Notes on an antibody Fv modelled against an AlpA family regulator

The starting design is an antibody Fv, with a heavy chain (HC) and a light chain (LC), set against an AlpA family transcriptional regulator from Pseudomonadota. All structures and binding effects here are computed predictions, not measurements. Numbering runs sequentially along each chain, without an antibody numbering scheme.

Target: MTTCLLRLREVERRVGLGRTAIYQRITSGTFPRPVKLGTSSLWVDSEIEAWVSERIRERDLVDGWLAGKALKT

Starting design: VH: EVQLQESGPSLVKPSQTLSLTCSVTGDSITNSFWSWIRKFPGNKLEYMGYILGLETIYYHPSLKSRISITRDTSKNQYYLQLNSVTTEDTATYYCASLELGVWGAGTTVTVSS VL: DIVLTQSPATLSVTPGDSVSLSCRASQSIDDALHWYQQKSHESPRLLIKYASESASGIPSRFSGSGSGTDFTLSINSVETEDFGMYFCQQAYTLPVTFGGGTKLEIK

Here is the predicted structure of the unmutated complex.
């Protein structure tokens, strides 16, 4: 997979959050920080994908426990 | 071995915010979901909510307007805030991992003038 | 919310007796029922998970049975250390709910 840098609009599209929500999370340390290229803020695509994947894992952990089965390790 | 310990004030005045800390040792708080549960006088237990990882949060619907659960992964702690408390919020508050079946010893909070 | 009704509210027994505690759910929760023991001024101790699976380190005199709506915790030959409160907890759906408890006390 080729690494690329994403502009904010594409990041918003991929994570389903607006600018304010993204930057709040960057401030609190819960979202990938951008790479600064001059005055531009750009995000590493694999870091955004990892962030999304972790949200899915979190949902699945809770759903697994509620279904009467512990999630396998 | 995973251990949880609650800390915070034992007395809070009505209309103020109740704030509690849970300190977790023996595992990272990123590895499970972490709950707040309270026991009222008379031994009735109420599930308040959980936090999981960075973003996944659940709040009991009856508390949703006044509760906040947050965490600090660098301190391996998570927190409860309950706003606008009344005497009906007097209880023993527990932090717990229900997935692991481990609870703290509990901290009693009295809401009184 | 799923209501868990525990009965009896109090059991008075002599050490050596065998007892059964009941937990009834307001709807089917399959096997998603856990049992806890809590003694005065202590944290709850997980005894039985998923209706019938012993938690780690729990004496064999504790056993659980049931599915659907009716669940039983059995204690064979009660020991003096077993007196205290017993709660059931469902993990079938949110919010997690607890039974009102059964107090096991010495006769």
């Amino acid at each position: 997979m080729t690494t690329c840098l994403l502009r904010l609009r594409e990041v918003e599209r991929r994570v389903g959050l607006g600018r304010t929500a993204i930057y709040q999370r960057i401030t609190s340390g819960t979202f990938p920080r951008p790479v600064k290229l001059g005055t531009s803020s750009l995000w590493v695509d694999s870091e955004i994908e990892a962030w999304v994947s972790e949200r899915i894992r979190e949902r699945d952990l809770v759903d697994g426990w509620l279904a009467g089965k512990a999630l396998k390790t | 071995e995973v251990q949880l310990q609650e800390s915070g004030p034992s007395l809070v005045k009505p209309s103020q915010t109740l704030s509690l800390t849970c300190s977790v040792t023996g595992d990272s708080i990123t590895n499970s979901f972490w709950s707040w549960i309270r026991k009222f006088p008379g031994n009735k237990l109420e599930y308040m909510g959980y936090i999981l990882g960075l973003e996944t949060i659940y709040y009991h619907p009856s508390l949703k307007s006044r509760i906040s659960i947050t965490r600090d992964t660098s301190k391996n702690q998570y927190y409860l805030q309950l706003n606008s408390v009344t005497t009906e919020d007097t209880a023993t508050y527990y932090c717990a991992s229900l997935e692991l079946g481990v609870w703290g010893a509990g901290t009693t909070v009295t809401v009184s003038s | 919310d799923i209501v868990l009704t525990q009965s009896p509210a109090t059991l008075s027994v002599t050490p050596g007796d065998s007892v059964s505690l009941s937990c009834r759910a307001s709807q089917s929760i399959d096997d998603a029922l856990h049992w806890y023991q809590q003694k005065s001024h202590e944290s709850p101790r997980l005894l039985i998970k998923y209706a019938s699976e012993s938690a780690s380190g729990i004496p064999s005199r504790f056993s659980g049975s049931g599915s659907g709506t009716d669940f039983t915790l059995s204690i064979n030959s009660v020991e003096t250390e077993d007196f205290g409160m017993y709660f059931c907890q469902q993990a079938y759906t949110l919010p997690v709910t607890f039974g009102g408890g059964t107090k096991l006390e010495i006769k």

The Fv sits mainly along a target helix. In CDR-H2, HC Leu52 lies against target Glu58 and Leu61, while HC Glu55 forms a salt bridge with target Arg25. Farther along, HC Phe33, HC Leu98, LC Ala91 and LC Val96 gather around target Trp65. Each mutant is compared with the parent, the best design up to that point.

Mutant 1. With HC Leu52 to Phe and Glu55 to Tyr in CDR-H2, plus Glu99 to Pro in CDR-H3, predicted binding improves greatly. The pose shifts. Phe52 keeps the leucine's contacts and adds target Glu54 and Arg57. Tyr55 gives up the Arg25 salt bridge to lie against target Thr30, Phe31, Pro32 and Trp51, and makes a backbone hydrogen bond to Glu54. Pro99 rests on target Trp65, which the glutamate only grazed. Broader nonpolar contact plausibly helps, though no replacement can be credited alone. This becomes the parent.

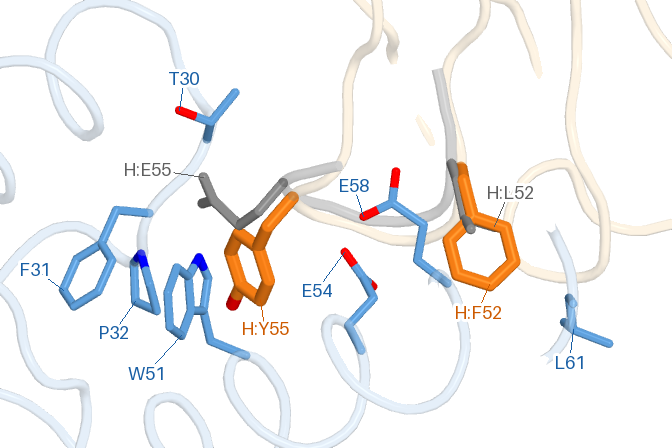
HC Glu55 to Tyr and Leu52 to Phe near target Trp51, Glu54 and Leu61, with the old binder laid onto the new pose, old side chains gray, new ones orange and target residues blue. Each close-up shows one of several predicted models, with close polar atoms joined by dashes; a bond that most other predictions lack is treated as absent in the text.

Mutant 2. The HC Thr56 to Val variant versus the parent: the variant is predicted to bind far more weakly. This CDR-H2 threonine hydrogen-bonds to target Glu54 and Arg55. Valine has a similar shape but no hydroxyl, and it touches Glu54 and Glu58 without making those bonds. This charged patch apparently needs a polar partner.

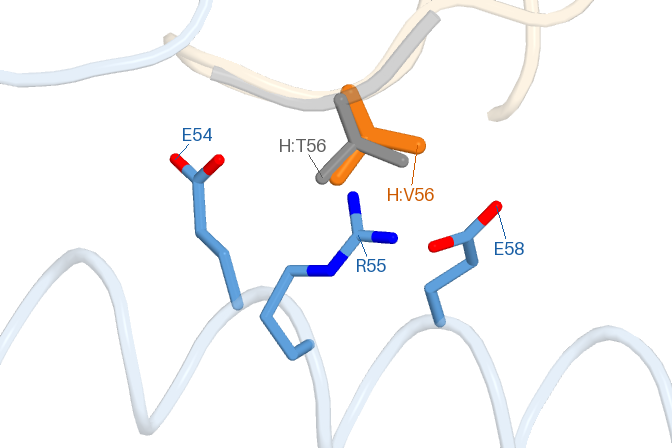
HC Thr56 to Val beside target Glu54, Arg55 and Glu58.

Mutant 3. After HC Tyr55 to Phe, HC Thr56 to Val and LC Tyr50 to Leu, computed affinity is sharply reduced. The model cannot place the binder reliably. Each replacement removes a hydroxyl, and in the parent LC Tyr50 of CDR-L2 hydrogen-bonds to the backbone of target Gly64. Val56 is already costly alone, so the other two cannot be judged.

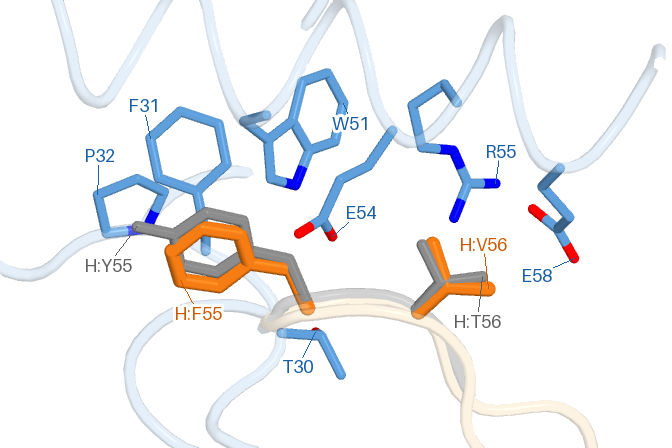
HC Tyr55 to Phe and Thr56 to Val near target Trp51, Glu54 and Arg55.

Mutant 4. What HC Thr56 to Ser does to predicted binding is leave it about as is. Serine keeps the hydroxyl and the bonds to target Glu54 and Arg55, and adds one to Glu58. Together with the valine result, this suggests that the hydroxyl matters more than the methyl. The parent retains threonine.

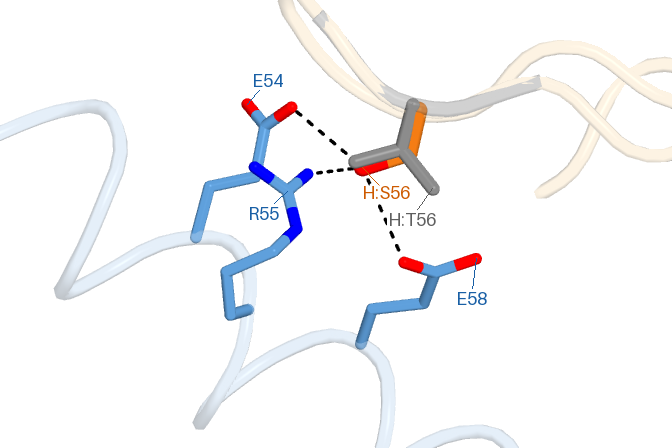
HC Thr56 to Ser beside target Glu54, Arg55 and Glu58.

Mutant 5. The sequence containing HC Tyr55 to Asp is predicted to bind much more loosely, and no dependable pose emerges. Aspartate probably cannot cover the surface that the ring occupies at target Phe31, Pro32 and Trp51, and it would bring negative charge near Glu54.

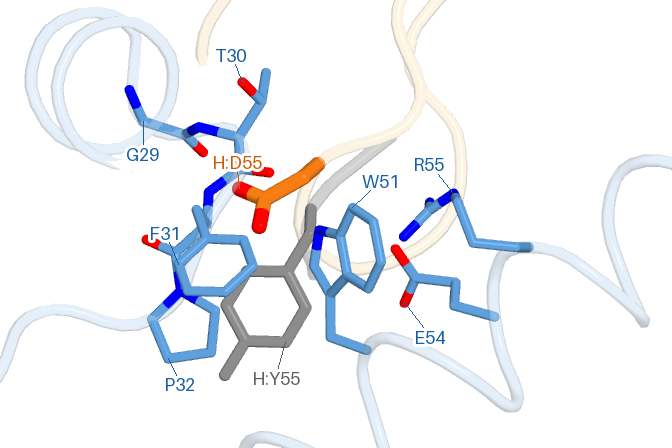
HC Tyr55 to Asp, laid onto the parent's pose, near target Phe31, Pro32, Trp51 and Glu54.

Mutant 6. Basically, HC Phe52 to Asp pushes modelled binding steeply downward. The binder's placement is again uncertain. The phenyl ring lies across target Leu61 and the long side chains of Glu54, Arg57 and Glu58. A short carboxylate would lose that coverage and is probably repelled by the glutamates.

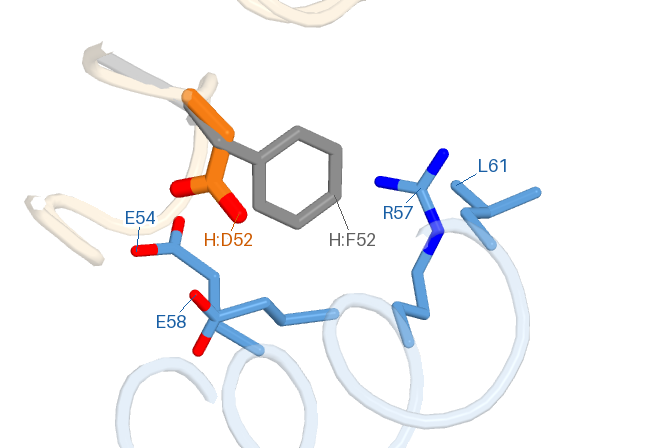
HC Phe52 to Asp, laid onto the parent's pose, near target Glu54, Arg57, Glu58 and Leu61.

Mutant 7. Predicted binding with HC Phe52 to Tyr worsens. Tyrosine gains a hydrogen bond to target Arg57 but loses contact with Glu54, Glu58 and Leu61, and HC Pro99 leaves target Trp65. The hydroxyl seems to draw the ring out of its seat, at a cost the new bond does not repay.

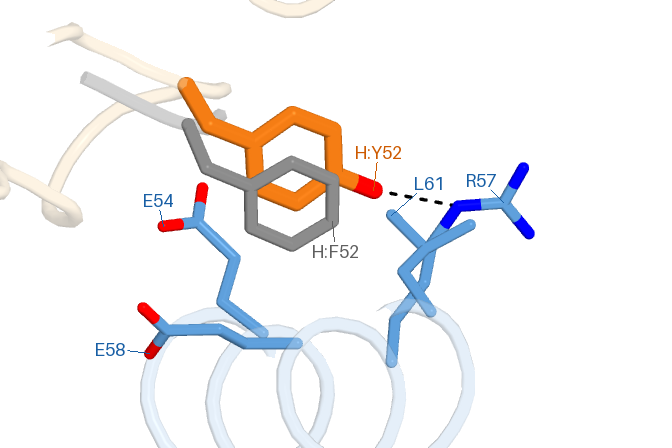
HC Phe52 to Tyr among target Glu54, Arg57, Glu58 and Leu61.

Mutant 8. So, HC Tyr50 to His versus the parent: the mutant is expected to bind more weakly. This CDR-H2 tyrosine hydrogen-bonds to target Glu58, whereas histidine makes no lasting contact with the target. The shorter side chain probably cannot reach the carboxylate.

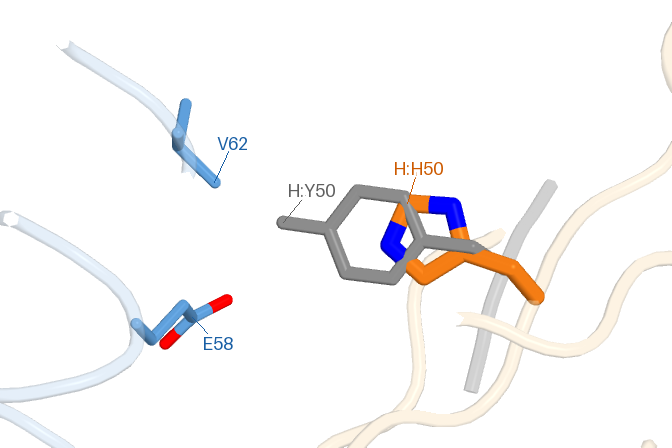
HC Tyr50 to His near target Glu58 and Val62.

Mutant 9. Predicted affinity after HC Phe33 to Leu, in CDR-H1, is improved. Phenylalanine touches target Glu58, Leu61, Val62 and Trp65, while leucine keeps only Leu61 and Trp65. However, HC framework Tyr47 and LC Leu94 of CDR-L3 now reach Trp65. The smaller side chain may let its neighbors close around the tryptophan. Leu33 joins the parent.

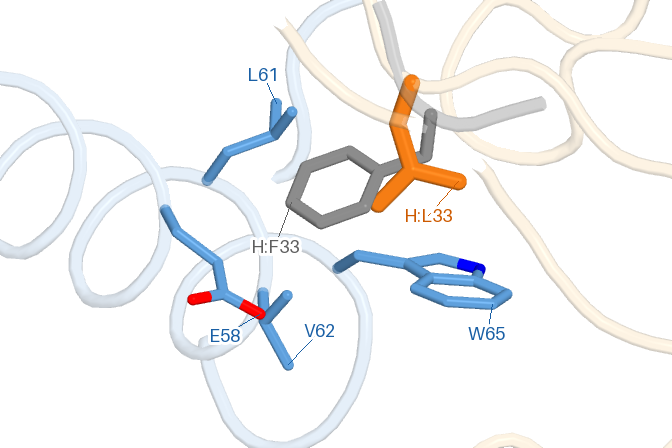
HC Phe33 to Leu near target Glu58, Leu61, Val62 and Trp65.

Mutant 10. What HC Leu54 to Phe, HC Tyr55 to Phe and LC Tyr50 to Phe do to computed binding is weaken it. Both CDR-H2 positions keep their backbone bonds to target Glu54, and Phe55 keeps the tyrosine's other contacts. LC Phe50 loses the hydrogen bonds to the backbone of target Gly64, Trp65 and Gly68, and only brushes that stretch. Its missing hydroxyl is a likely cause, though it is not tested alone.

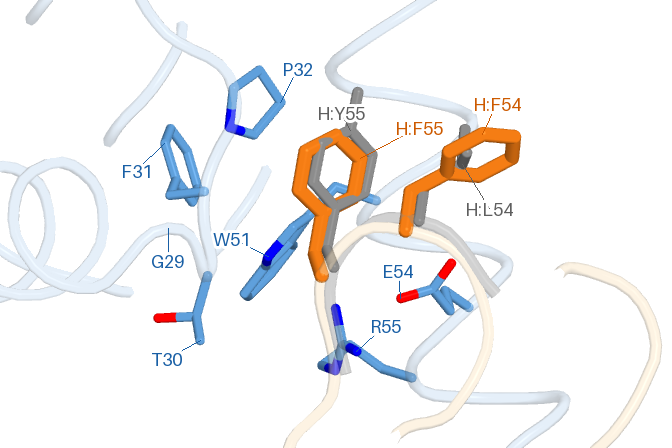
HC Tyr55 to Phe and Leu54 to Phe near target Thr30, Trp51 and Glu54.

Mutant 11. The sequence containing HC Phe52 to Asp, HC Leu100 to Thr and LC Ala91 to Ile binds far more loosely in the prediction, with no settled pose. In the parent, HC Leu100 of CDR-H3 has no stable target contact, and LC Ala91 of CDR-L3 touches target Leu66. Asp52 could explain the loss by itself, as in mutant 6.

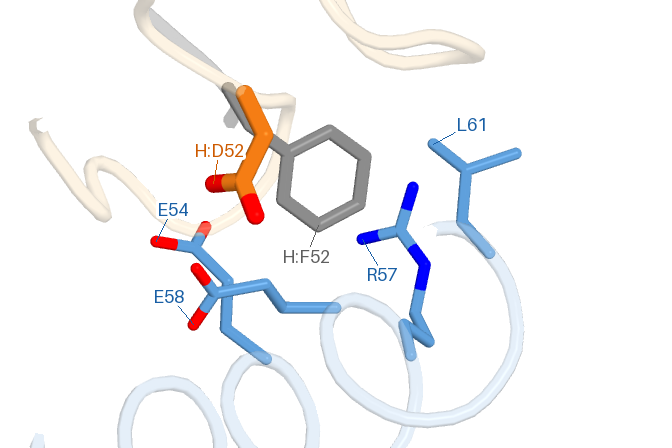
HC Phe52 to Asp, laid onto the parent's pose, beside target Glu54, Arg57, Glu58 and Leu61.

Mutant 12. Basically, HC Thr56 to Ser, now in the Leu33 background, pushes predicted binding upward. Serine again keeps the bonds to target Glu54 and Arg55 and adds Glu58, and this time HC Tyr50 also meets target Val62. The extra contact may help, but the contacts do not clearly explain the difference from mutant 4. Ser56 is carried forward.

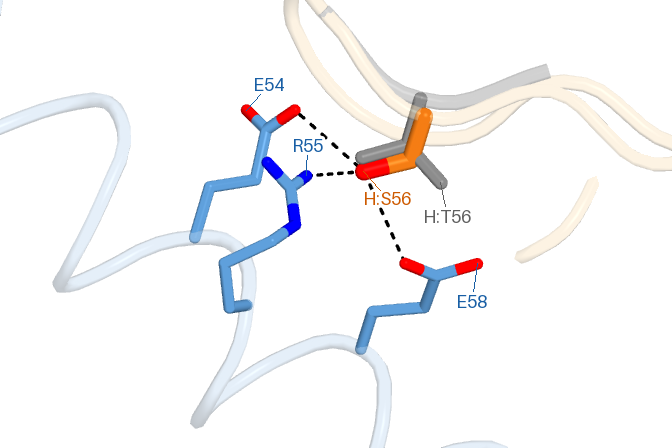
HC Thr56 to Ser with target Glu54, Arg55 and Glu58.

Mutant 13. With HC Phe52 to Leu, Ile57 to Val and Pro99 to Lys, modelled binding worsens. Leu52 misses target Arg57, Val57 in CDR-H2 largely withdraws from target Thr30, and Lys99 does not hold proline's contact with target Trp65. HC Ser56 also loses target Glu58. Contact thins at several places, so the cost cannot be assigned to one replacement.

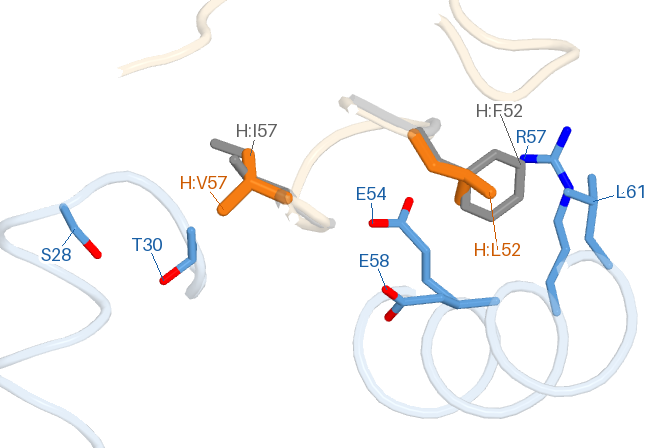
HC Phe52 to Leu and Ile57 to Val near target Thr30, Arg57 and Leu61.

Mutant 14. So, the variant with HC Tyr50, Tyr55 and Ser56 all changed to Lys versus the parent: its predicted binding is far weaker. No reliable pose is found. Although target Glu54 and Glu58 are acidic, flexible lysines probably cannot reproduce the ring contacts and short hydroxyl bonds, and target Arg55 may repel them.

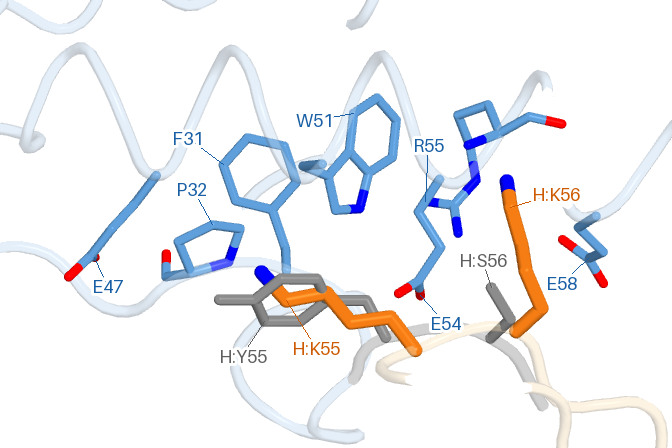
HC Tyr55 to Lys and Ser56 to Lys, laid onto the parent's pose, near target Trp51, Glu54, Arg55 and Glu58.

Mutant 15. After HC Leu33 to Phe, HC Ile57 to Val and LC Asp31 to Asn, predicted affinity is reduced. Phe33 gains target Glu58 and Leu61 but leaves Trp65, as does HC Tyr47, and LC Tyr50 loses its bond to that residue's backbone. HC Val57 still touches target Thr30, and LC Asn31 in CDR-L1 only skims target Ala67. The result fits the preference for leucine in mutant 9, without isolating it.

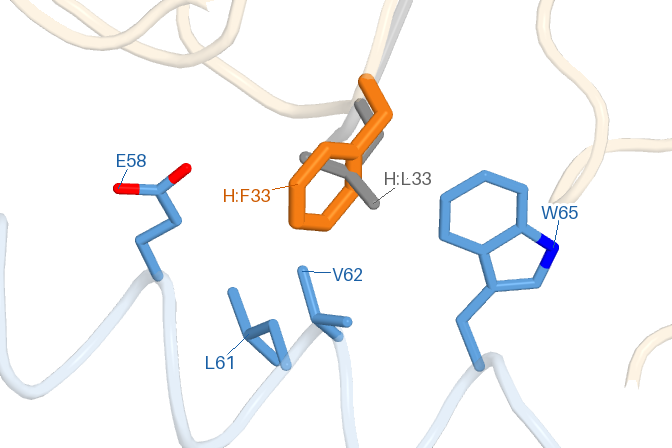
HC Leu33 to Phe near target Glu58, Leu61, Val62 and Trp65.

The best design is mutant 12, with a confidently modelled interface and predicted binding far stronger than at the start. It carries HC Leu33, Phe52, Tyr55, Ser56 and Pro99, and the LC is unchanged.

Final design: VH: EVQLQESGPSLVKPSQTLSLTCSVTGDSITNSLWSWIRKFPGNKLEYMGYIFGLYSIYYHPSLKSRISITRDTSKNQYYLQLNSVTTEDTATYYCASLPLGVWGAGTTVTVSS VL: DIVLTQSPATLSVTPGDSVSLSCRASQSIDDALHWYQQKSHESPRLLIKYASESASGIPSRFSGSGSGTDFTLSINSVETEDFGMYFCQQAYTLPVTFGGGTKLEIK

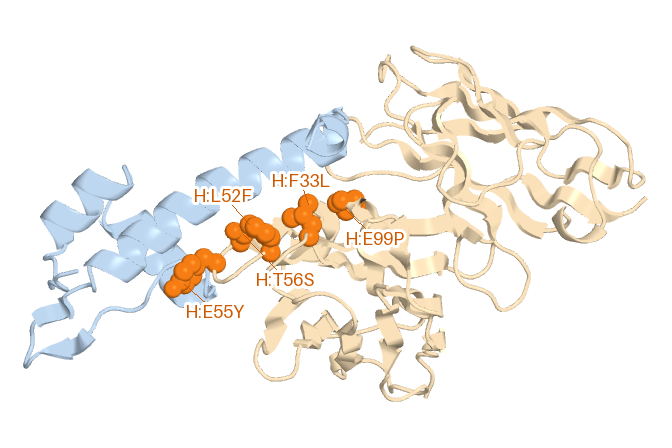
The final complex, target pale blue and binder pale orange, with side chains that differ from the start as orange spheres.

The predictions favor a binder whose CDR-H2 pairs rings with hydroxyls. HC 52 does best with phenylalanine across target Glu54, Arg57, Glu58 and Leu61, and HC 55 with an aromatic ring against target Phe31, Pro32 and Trp51. HC Tyr50 and a small hydroxyl side chain at HC 56, preferably serine alongside Leu33, serve the charged patch of target Glu54, Arg55 and Glu58. Target Trp65 favors a snug nonpolar surround, including HC Leu33, Tyr47 and Pro99 and LC Leu94, and its backbone appears to suit the hydroxyl of LC Tyr50. The models argue against aspartate at HC 52 or 55, tyrosine at HC 52, histidine at HC 50, valine at HC 56, and a cluster of lysines in CDR-H2.